# Editing a nanobody against dihydrofolate reductase

The target was dihydrofolate reductase from Candidatus Legionella polyplacis, an enzyme of folate metabolism. Its site comprised a pocket lined by I2, A3, V4, D24, L25 and F28, a rim bearing S46 and I47, and loops spanning N14 to Y20 and D150 to F154. All structures and effects described here came from computational prediction, and real binding may differ.

Target sequence: MIAVVDKRGALGKNNSLLCYLPDDLKIFKRVTMGLPVIMGRNTFISIGEKPLVGRLNLVLSNRNFNFYKSKYEKNNVKILSSLEDTLNVVKDYKESVVIGGAMVYRKFFPFVSKIYLTVIHNIFKADVYFPKFNINNWKISRKILKLKDDFNPFDFTFYCYVKR

Starting nanobody: QVQLQESGGGLEQPGGSLRLSCATSGVTFSNYALGWYRQAPGKQRELVATFPSIDIINYADFVEGRFTISRDNAKNTVYLQMNGLRPEDTAVYYCHAANIAAYGAADIEYWGQGTQVTVSS

Predicted starting complex, target first:
Amino acid sequence: MIAVVDKRGALGKNNSLLCYLPDDLKIFKRVTMGLPVIMGRNTFISIGEKPLVGRLNLVLSNRNFNFYKSKYEKNNVKILSSLEDTLNVVKDYKESVVIGGAMVYRKFFPFVSKIYLTVIHNIFKADVYFPKFNINNWKISRKILKLKDDFNPFDFTFYCYVKR
Amino acid sequence: QVQLQESGGGLEQPGGSLRLSCATSGVTFSNYALGWYRQAPGKQRELVATFPSIDIINYADFVEGRFTISRDNAKNTVYLQMNGLRPEDTAVYYCHAANIAAYGAADIEYWGQGTQVTVSS
Repeated sequence: MIAVVDKRGALGKNNSLLCYLPDDLKIFKRVTMGLPVIMGRNTFISIGEKPLVGRLNLVLSNRNFNFYKSKYEKNNVKILSSLEDTLNVVKDYKESVVIGGAMVYRKFFPFVSKIYLTVIHNIFKADVYFPKFNINNWKISRKILKLKDDFNPFDFTFYCYVKR
Repeated sequence: QVQLQESGGGLEQPGGSLRLSCATSGVTFSNYALGWYRQAPGKQRELVATFPSIDIINYADFVEGRFTISRDNAKNTVYLQMNGLRPEDTAVYYCHAANIAAYGAADIEYWGQGTQVTVSS
């Protein structure tokens, strides 16, 4: 599971991320490249209905499933209607990554063993939050501080949490 | 096809004003981080003014209150009002847009061709 949040665990507001962080996007690409990525329909629409290159794109759609399947399914895009169907697809892979949105993070949280979490050193106005989790059940295997610059508007810390 | 088109650059005297505009056809700016960057000859591209999120504004220190960034999402346009121009402001000014609608979308970014601003010494 990979996400970017503020100090309170906020994911975004008004169907947008908190801010533009290109150095975190490089981390996202490095973590996800070559792996199956799991996303909701709204996330797929938000990326322009185009699959992330170099990755198998697993798109969850309950509503309009048959329409979405017929329109978008191809070698690197699979449309799925359930959590169970998604788990059956990814069980044949060494690793897969949940990339959002908030509902998909919540649905898949019980099944993840690793959380890549970028924490922005700011508090934003937000209406959507990452699932709360008990930090005592997780070990920090990596922690990297990145300082703001002309392209990255805030300091942030990248964490890798591994389930104990 | 997404294209960002800058306009409003030109030649101005010290203390003068210019208003830069950047418009697009092909995307809706409502889910985009927007900004203005500049590059003078022999220098690296540097931040001038940005919306790194929908409702946050960031200015470079050298702006010193002289420039104002604004956006009109209905017109898919971002503006830079430049007042109190100095010879040091001479550069090509670039419009930048980056999608922030979703975590995976943030690979989607666009740069304009740039507009020249020249302030006589």

Numbering is sequential along each chain, with no antibody scheme. Each variant was compared with the parent sequence, the best design up to that point.

## E109Q

E109Q, in CDR3, was predicted to leave binding about the same. The glutamate had hydrogen-bonded to target Y20, which glutamine only grazed, so that bond appeared dispensable. The edit was not kept.

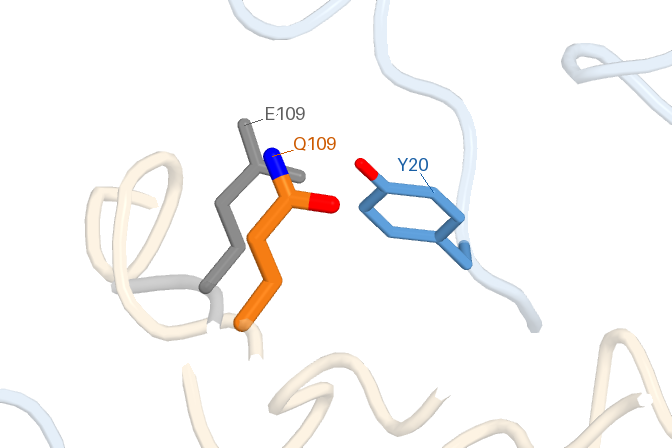
E109Q beside target Y20, with the old side chain gray, the new one orange and target residues blue. Throughout, dashed lines are the polar contacts of just the one model drawn; the text counts only contacts that most of the models share.

## S53Y, D55N and N99I

Together, S53Y and D55N in CDR2 and N99I in CDR3 were predicted to diminish binding sharply. Binder S53 had rested on target C19, D55 had brushed target K125, and N99 had hydrogen-bonded to the target's S46 backbone. The variant yielded no reliable complex, and no single edit could be blamed.

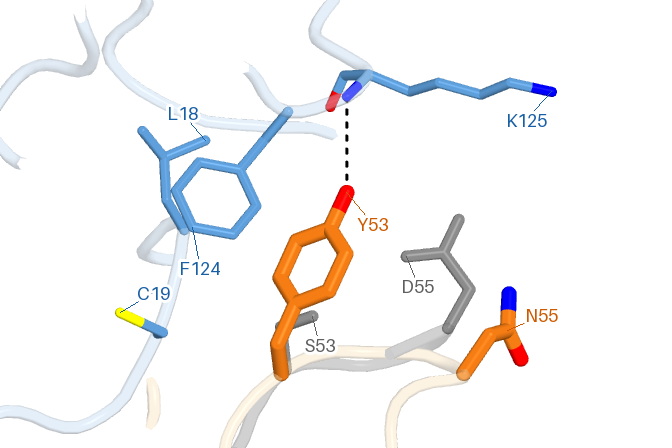
S53Y and D55N near target L18, C19, F124 and K125.

## N31H

Predicted binding hardly moved with N31H in CDR1. Histidine preserved asparagine's hydrogen bond to target S16 and added packing on N15, while binder D55 gained a salt bridge with target K13. The extra contacts brought no clear benefit, and the parent sequence stayed.

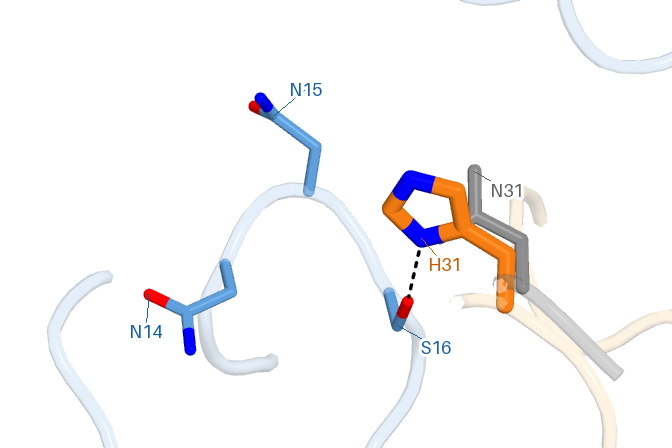
N31H with target N14, N15 and S16.

## N31S, S53K and I54L

Combining N31S in CDR1 with S53K and I54L in CDR2 was predicted to diminish binding greatly. The original residues had bonded to target S16, packed against C19 and skimmed S16, respectively. Their replacements could not be placed with confidence. This was another set that enlarged binder residue 53, though the cause remained unresolved.

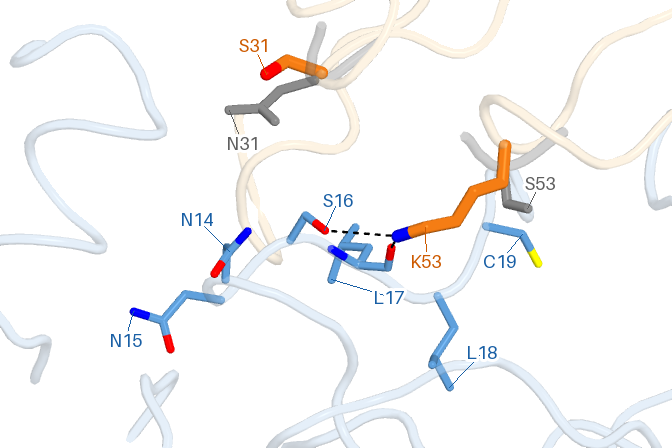
S53K and N31S along target residues N14 to C19.

## A101L

A101L, in CDR3, was expected to diminish binding severely. Leucine lay against target S46 as alanine had, but binder Y103 lost its packing on target I2, A3 and V4. The branched, nonpolar side chain may have shifted the loop and drawn the tyrosine off the pocket floor.

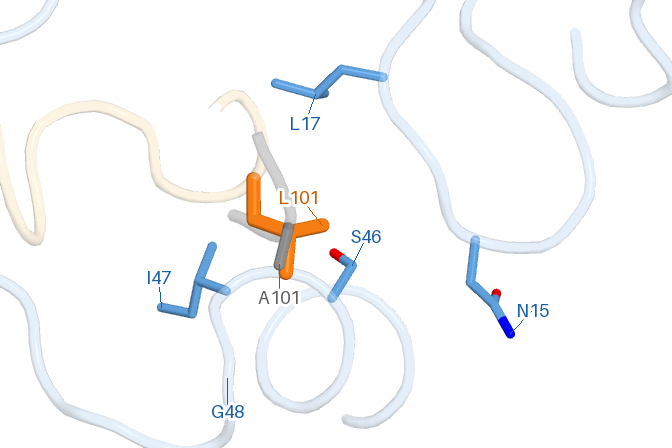
A101L near target N15, L17, S46 and I47, with the old binder laid onto the new pose.

## N58K, A102K and Y103F

N58K in CDR2, with A102K and Y103F in CDR3, left predicted binding essentially unchanged. Binder K58 packed on target P153 and F154, where asparagine had made little contact, but approached the like-charged target K148. K102 touched the target only lightly, as alanine had. F103 lacked tyrosine's hydrogen bond to target D24 and traded the pocket floor for T43, I47 and I99. Gains and losses may have cancelled, and none of the edits was retained.

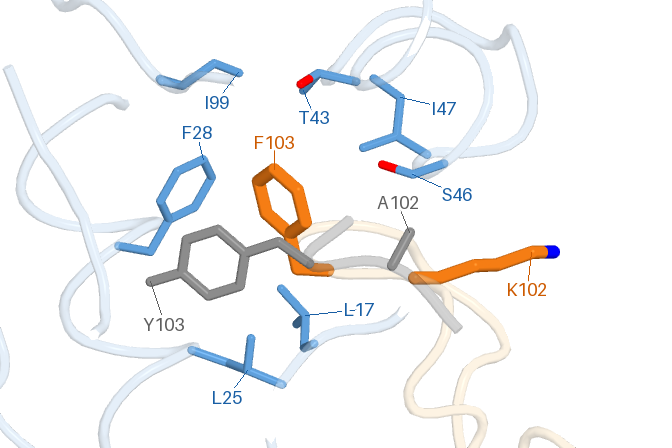
Y103F and A102K among target L17, F28, T43, S46, I47 and I99, with the old binder overlaid on the new pose.

## S53F

A large drop in predicted binding followed S53F in CDR2. Serine had fitted against target C19, whereas phenylalanine gave no dependable pose. Tested alone, this edit suggested a shortage of room, which could also account for the earlier variants carrying tyrosine or lysine here.

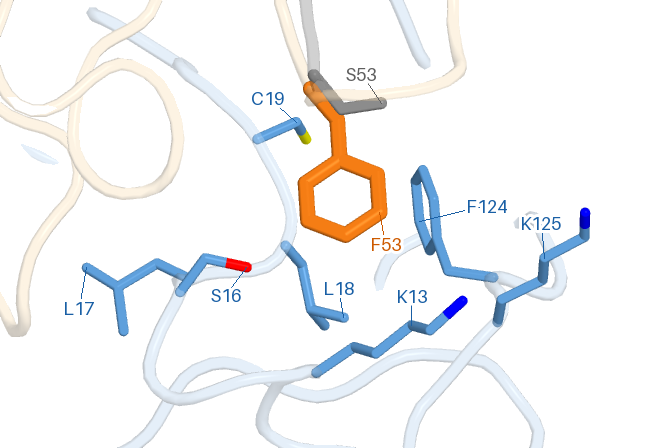
S53F near target L18, C19, F124 and K125.

## Y103F

On its own, Y103F was predicted to diminish binding. The ring still met target L17 and F28, but left I2, A3, V4, D24 and L25 for T43, I47 and I99. Binder A106 also lost target L25. The hydroxyl's bond to target D24 probably held the ring deep in the pocket, and the two lysine edits may have masked its loss earlier.

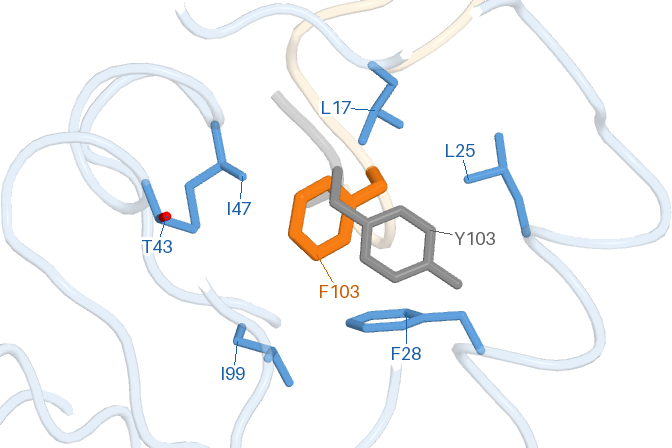
Y103F among target L17, L25, F28, T43, I47 and I99, with the old binder laid onto the new pose.

## S30Y

S30Y, in CDR1, made no appreciable difference to predicted binding. Serine had lacked a steady contact, while the new residue formed a backbone hydrogen bond to target S16, a contact that did not use its ring. Binder E109 lost its bond to target Y20. The parent sequence was unchanged.

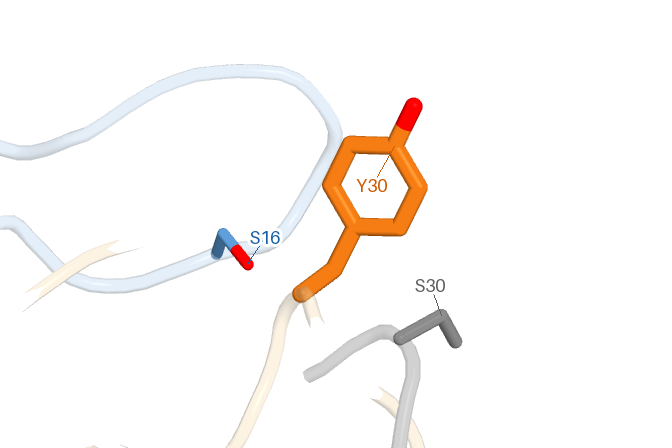
S30Y beside target S16.

## P52M

With P52M in CDR2, binding was predicted to hold steady. Methionine kept proline's backbone bond to target Y20 and its packing on P153, and also leaned on Y20. Binder Y37 and L47 released target D150, while N58 bonded to its backbone. Another nonpolar residue thus seemed acceptable, though it was not adopted.

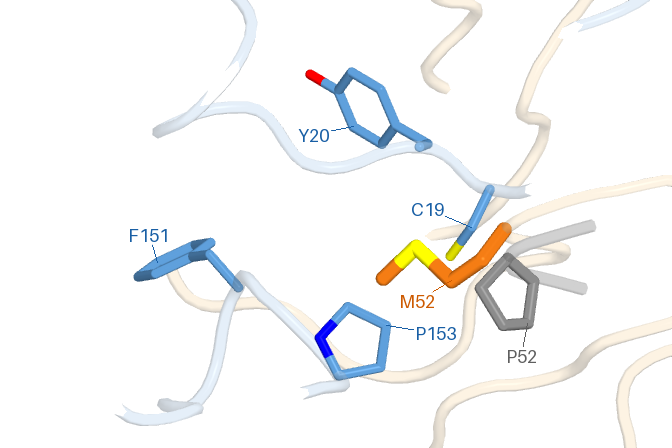
P52M with target C19, Y20, F151 and P153.

## P52S

P52S was predicted to diminish binding drastically. Where proline had engaged target Y20 and P153, serine produced no trustworthy complex. Since methionine was tolerated, the missing feature was probably nonpolar bulk more than proline's rigidity.

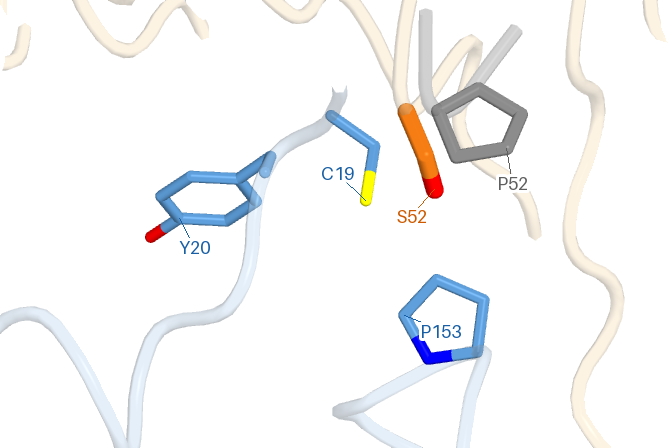
P52S near target C19, Y20 and P153.

## A33T

Binding was expected to diminish steeply with A33T in CDR1. Alanine had packed on target Y20, alongside binder H96, A98 and I100. With threonine the pose became uncertain, perhaps because a branched side chain crowded this closely surrounded ring.

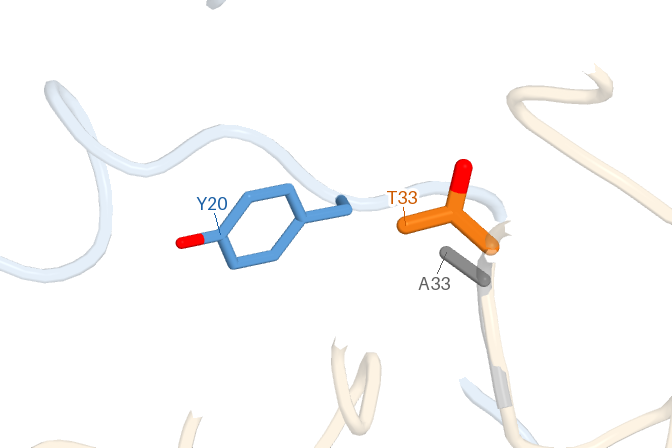
A33T beside target Y20.

## A102N, G104A and D107E

The CDR3 edits A102N, G104A and D107E were together predicted to boost binding. All three original residues had made only glancing contacts. Now N102 hydrogen-bonded to target S46, A104 packed on target I47 and L52, and E107 reached target K29 and formed a salt bridge with R55.

The chemistry matched each neighborhood: an amide by a hydroxyl, a methyl against aliphatic side chains, and a longer acid by basic residues. Their individual contributions could not be separated. Despite losing some framework contacts with target D150 and F151, this variant became the parent sequence.

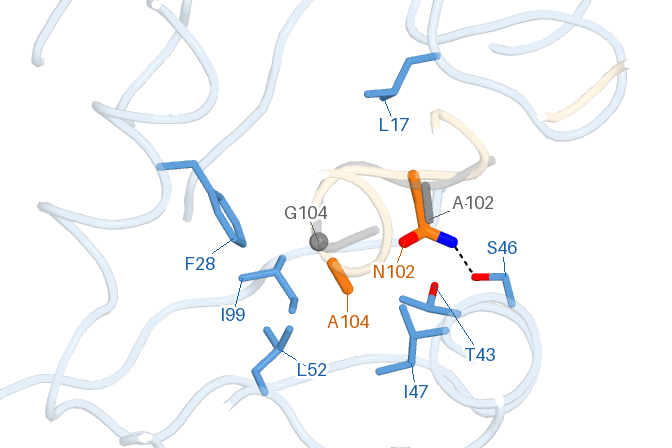
A102N and G104A near target F28, T43, S46, I47 and L52.

## A101Q

A101Q had little effect on predicted binding. Alanine in this parent sequence only skirted target N15 to L17 and S46. Glutamine packed on S46, as did binder A105. Unlike leucine earlier, it left the Y103 contacts intact, but it was not carried forward.

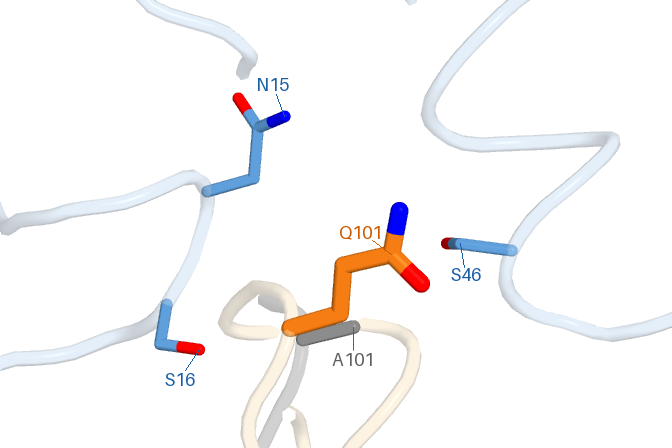
A101Q with target N15, S16 and S46.

## P52R

P52R was predicted to diminish binding. Arginine retained the backbone bond to target Y20 and packing on P153, added packing on Y20 and F151, and bonded to the F151 backbone. Binder N58 lost target P153. The contacts did not readily explain the decline, although placing a charge among nonpolar rings may have been costly.

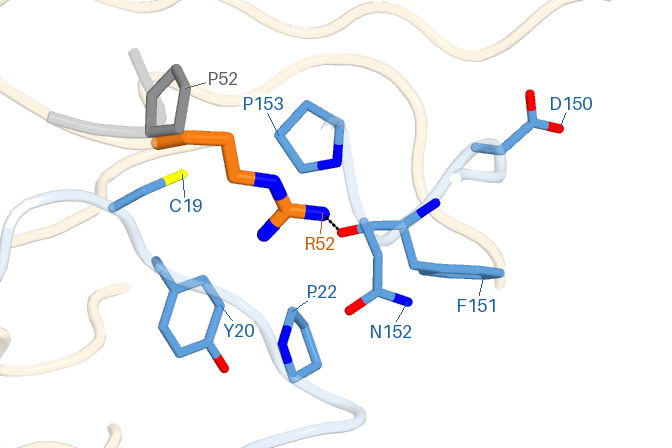
P52R with target Y20, D150, F151 and P153.

## S30N

S30N was predicted to boost binding. Serine had by now acquired a backbone hydrogen bond to target S16, and asparagine kept it. The only new contact was distant, between binder E107 and target F28, so the reason for the gain was unclear. The edit joined the parent sequence.

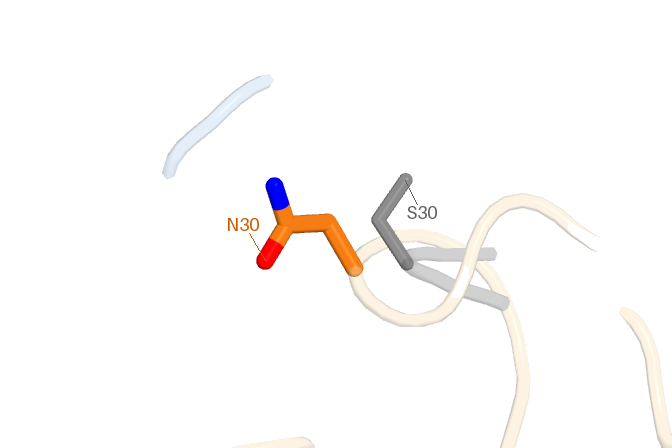
S30N, with no target residue near enough to be drawn.

## A101Q

Made with N30 in place, A101Q was predicted to boost binding. Glutamine again replaced alanine's faint contacts with packing on target S46, and this time binder N31 gained a hydrogen bond to the target's N14 backbone. The benefit seemed to depend on context, perhaps through the seating of CDR1. The edit was kept.

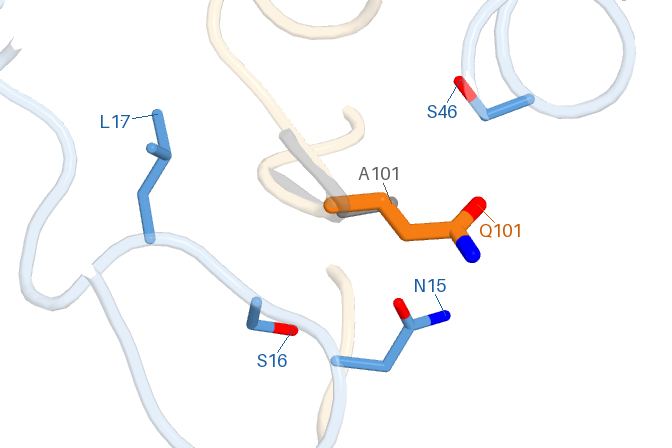
A101Q with target N15, S16, L17 and S46.

## What the predictions favor

The best design carried S30N, A101Q, A102N, G104A and D107E. It had a confidently modelled interface and was predicted to bind far better than the starting nanobody.

Final nanobody: QVQLQESGGGLEQPGGSLRLSCATSGVTFNNYALGWYRQAPGKQRELVATFPSIDIINYADFVEGRFTISRDNAKNTVYLQMNGLRPEDTAVYYCHAANIQNYAAAEIEYWGQGTQVTVSS

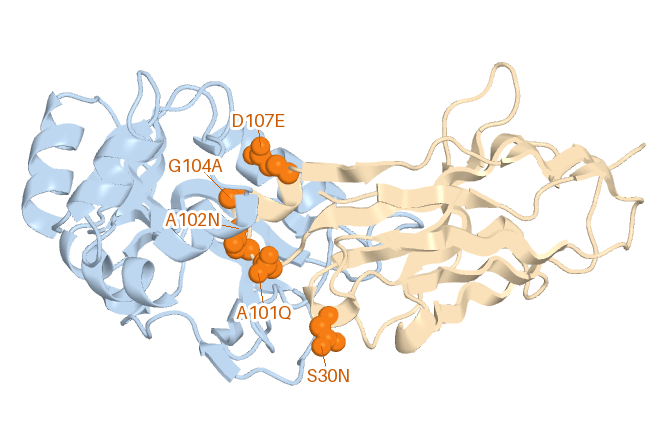
The final complex, with the target pale blue, the binder pale orange and the altered side chains as orange spheres.

The predictions favored a tyrosine at binder position 103, reaching into the pocket and bonding to target D24. Around it, they favored glutamine at 101 and, as a set, asparagine at 102 for target S46, alanine at 104 for target L52, and glutamate at 107 for target K29 and R55.

Target Y20 formed a second center, suited by alanine at binder position 33 and a nonpolar proline or methionine at 52, with H96, A98 and I100 completing the packing. Binder asparagines at 30 and 31 held the target's N14 to S16 loop, while the framework rested on target D150 and F151.

The changes to avoid, on these predictions, were bulk at binder position 53, threonine at 33, serine or arginine at 52, leucine at 101 and removal of the Y103 hydroxyl.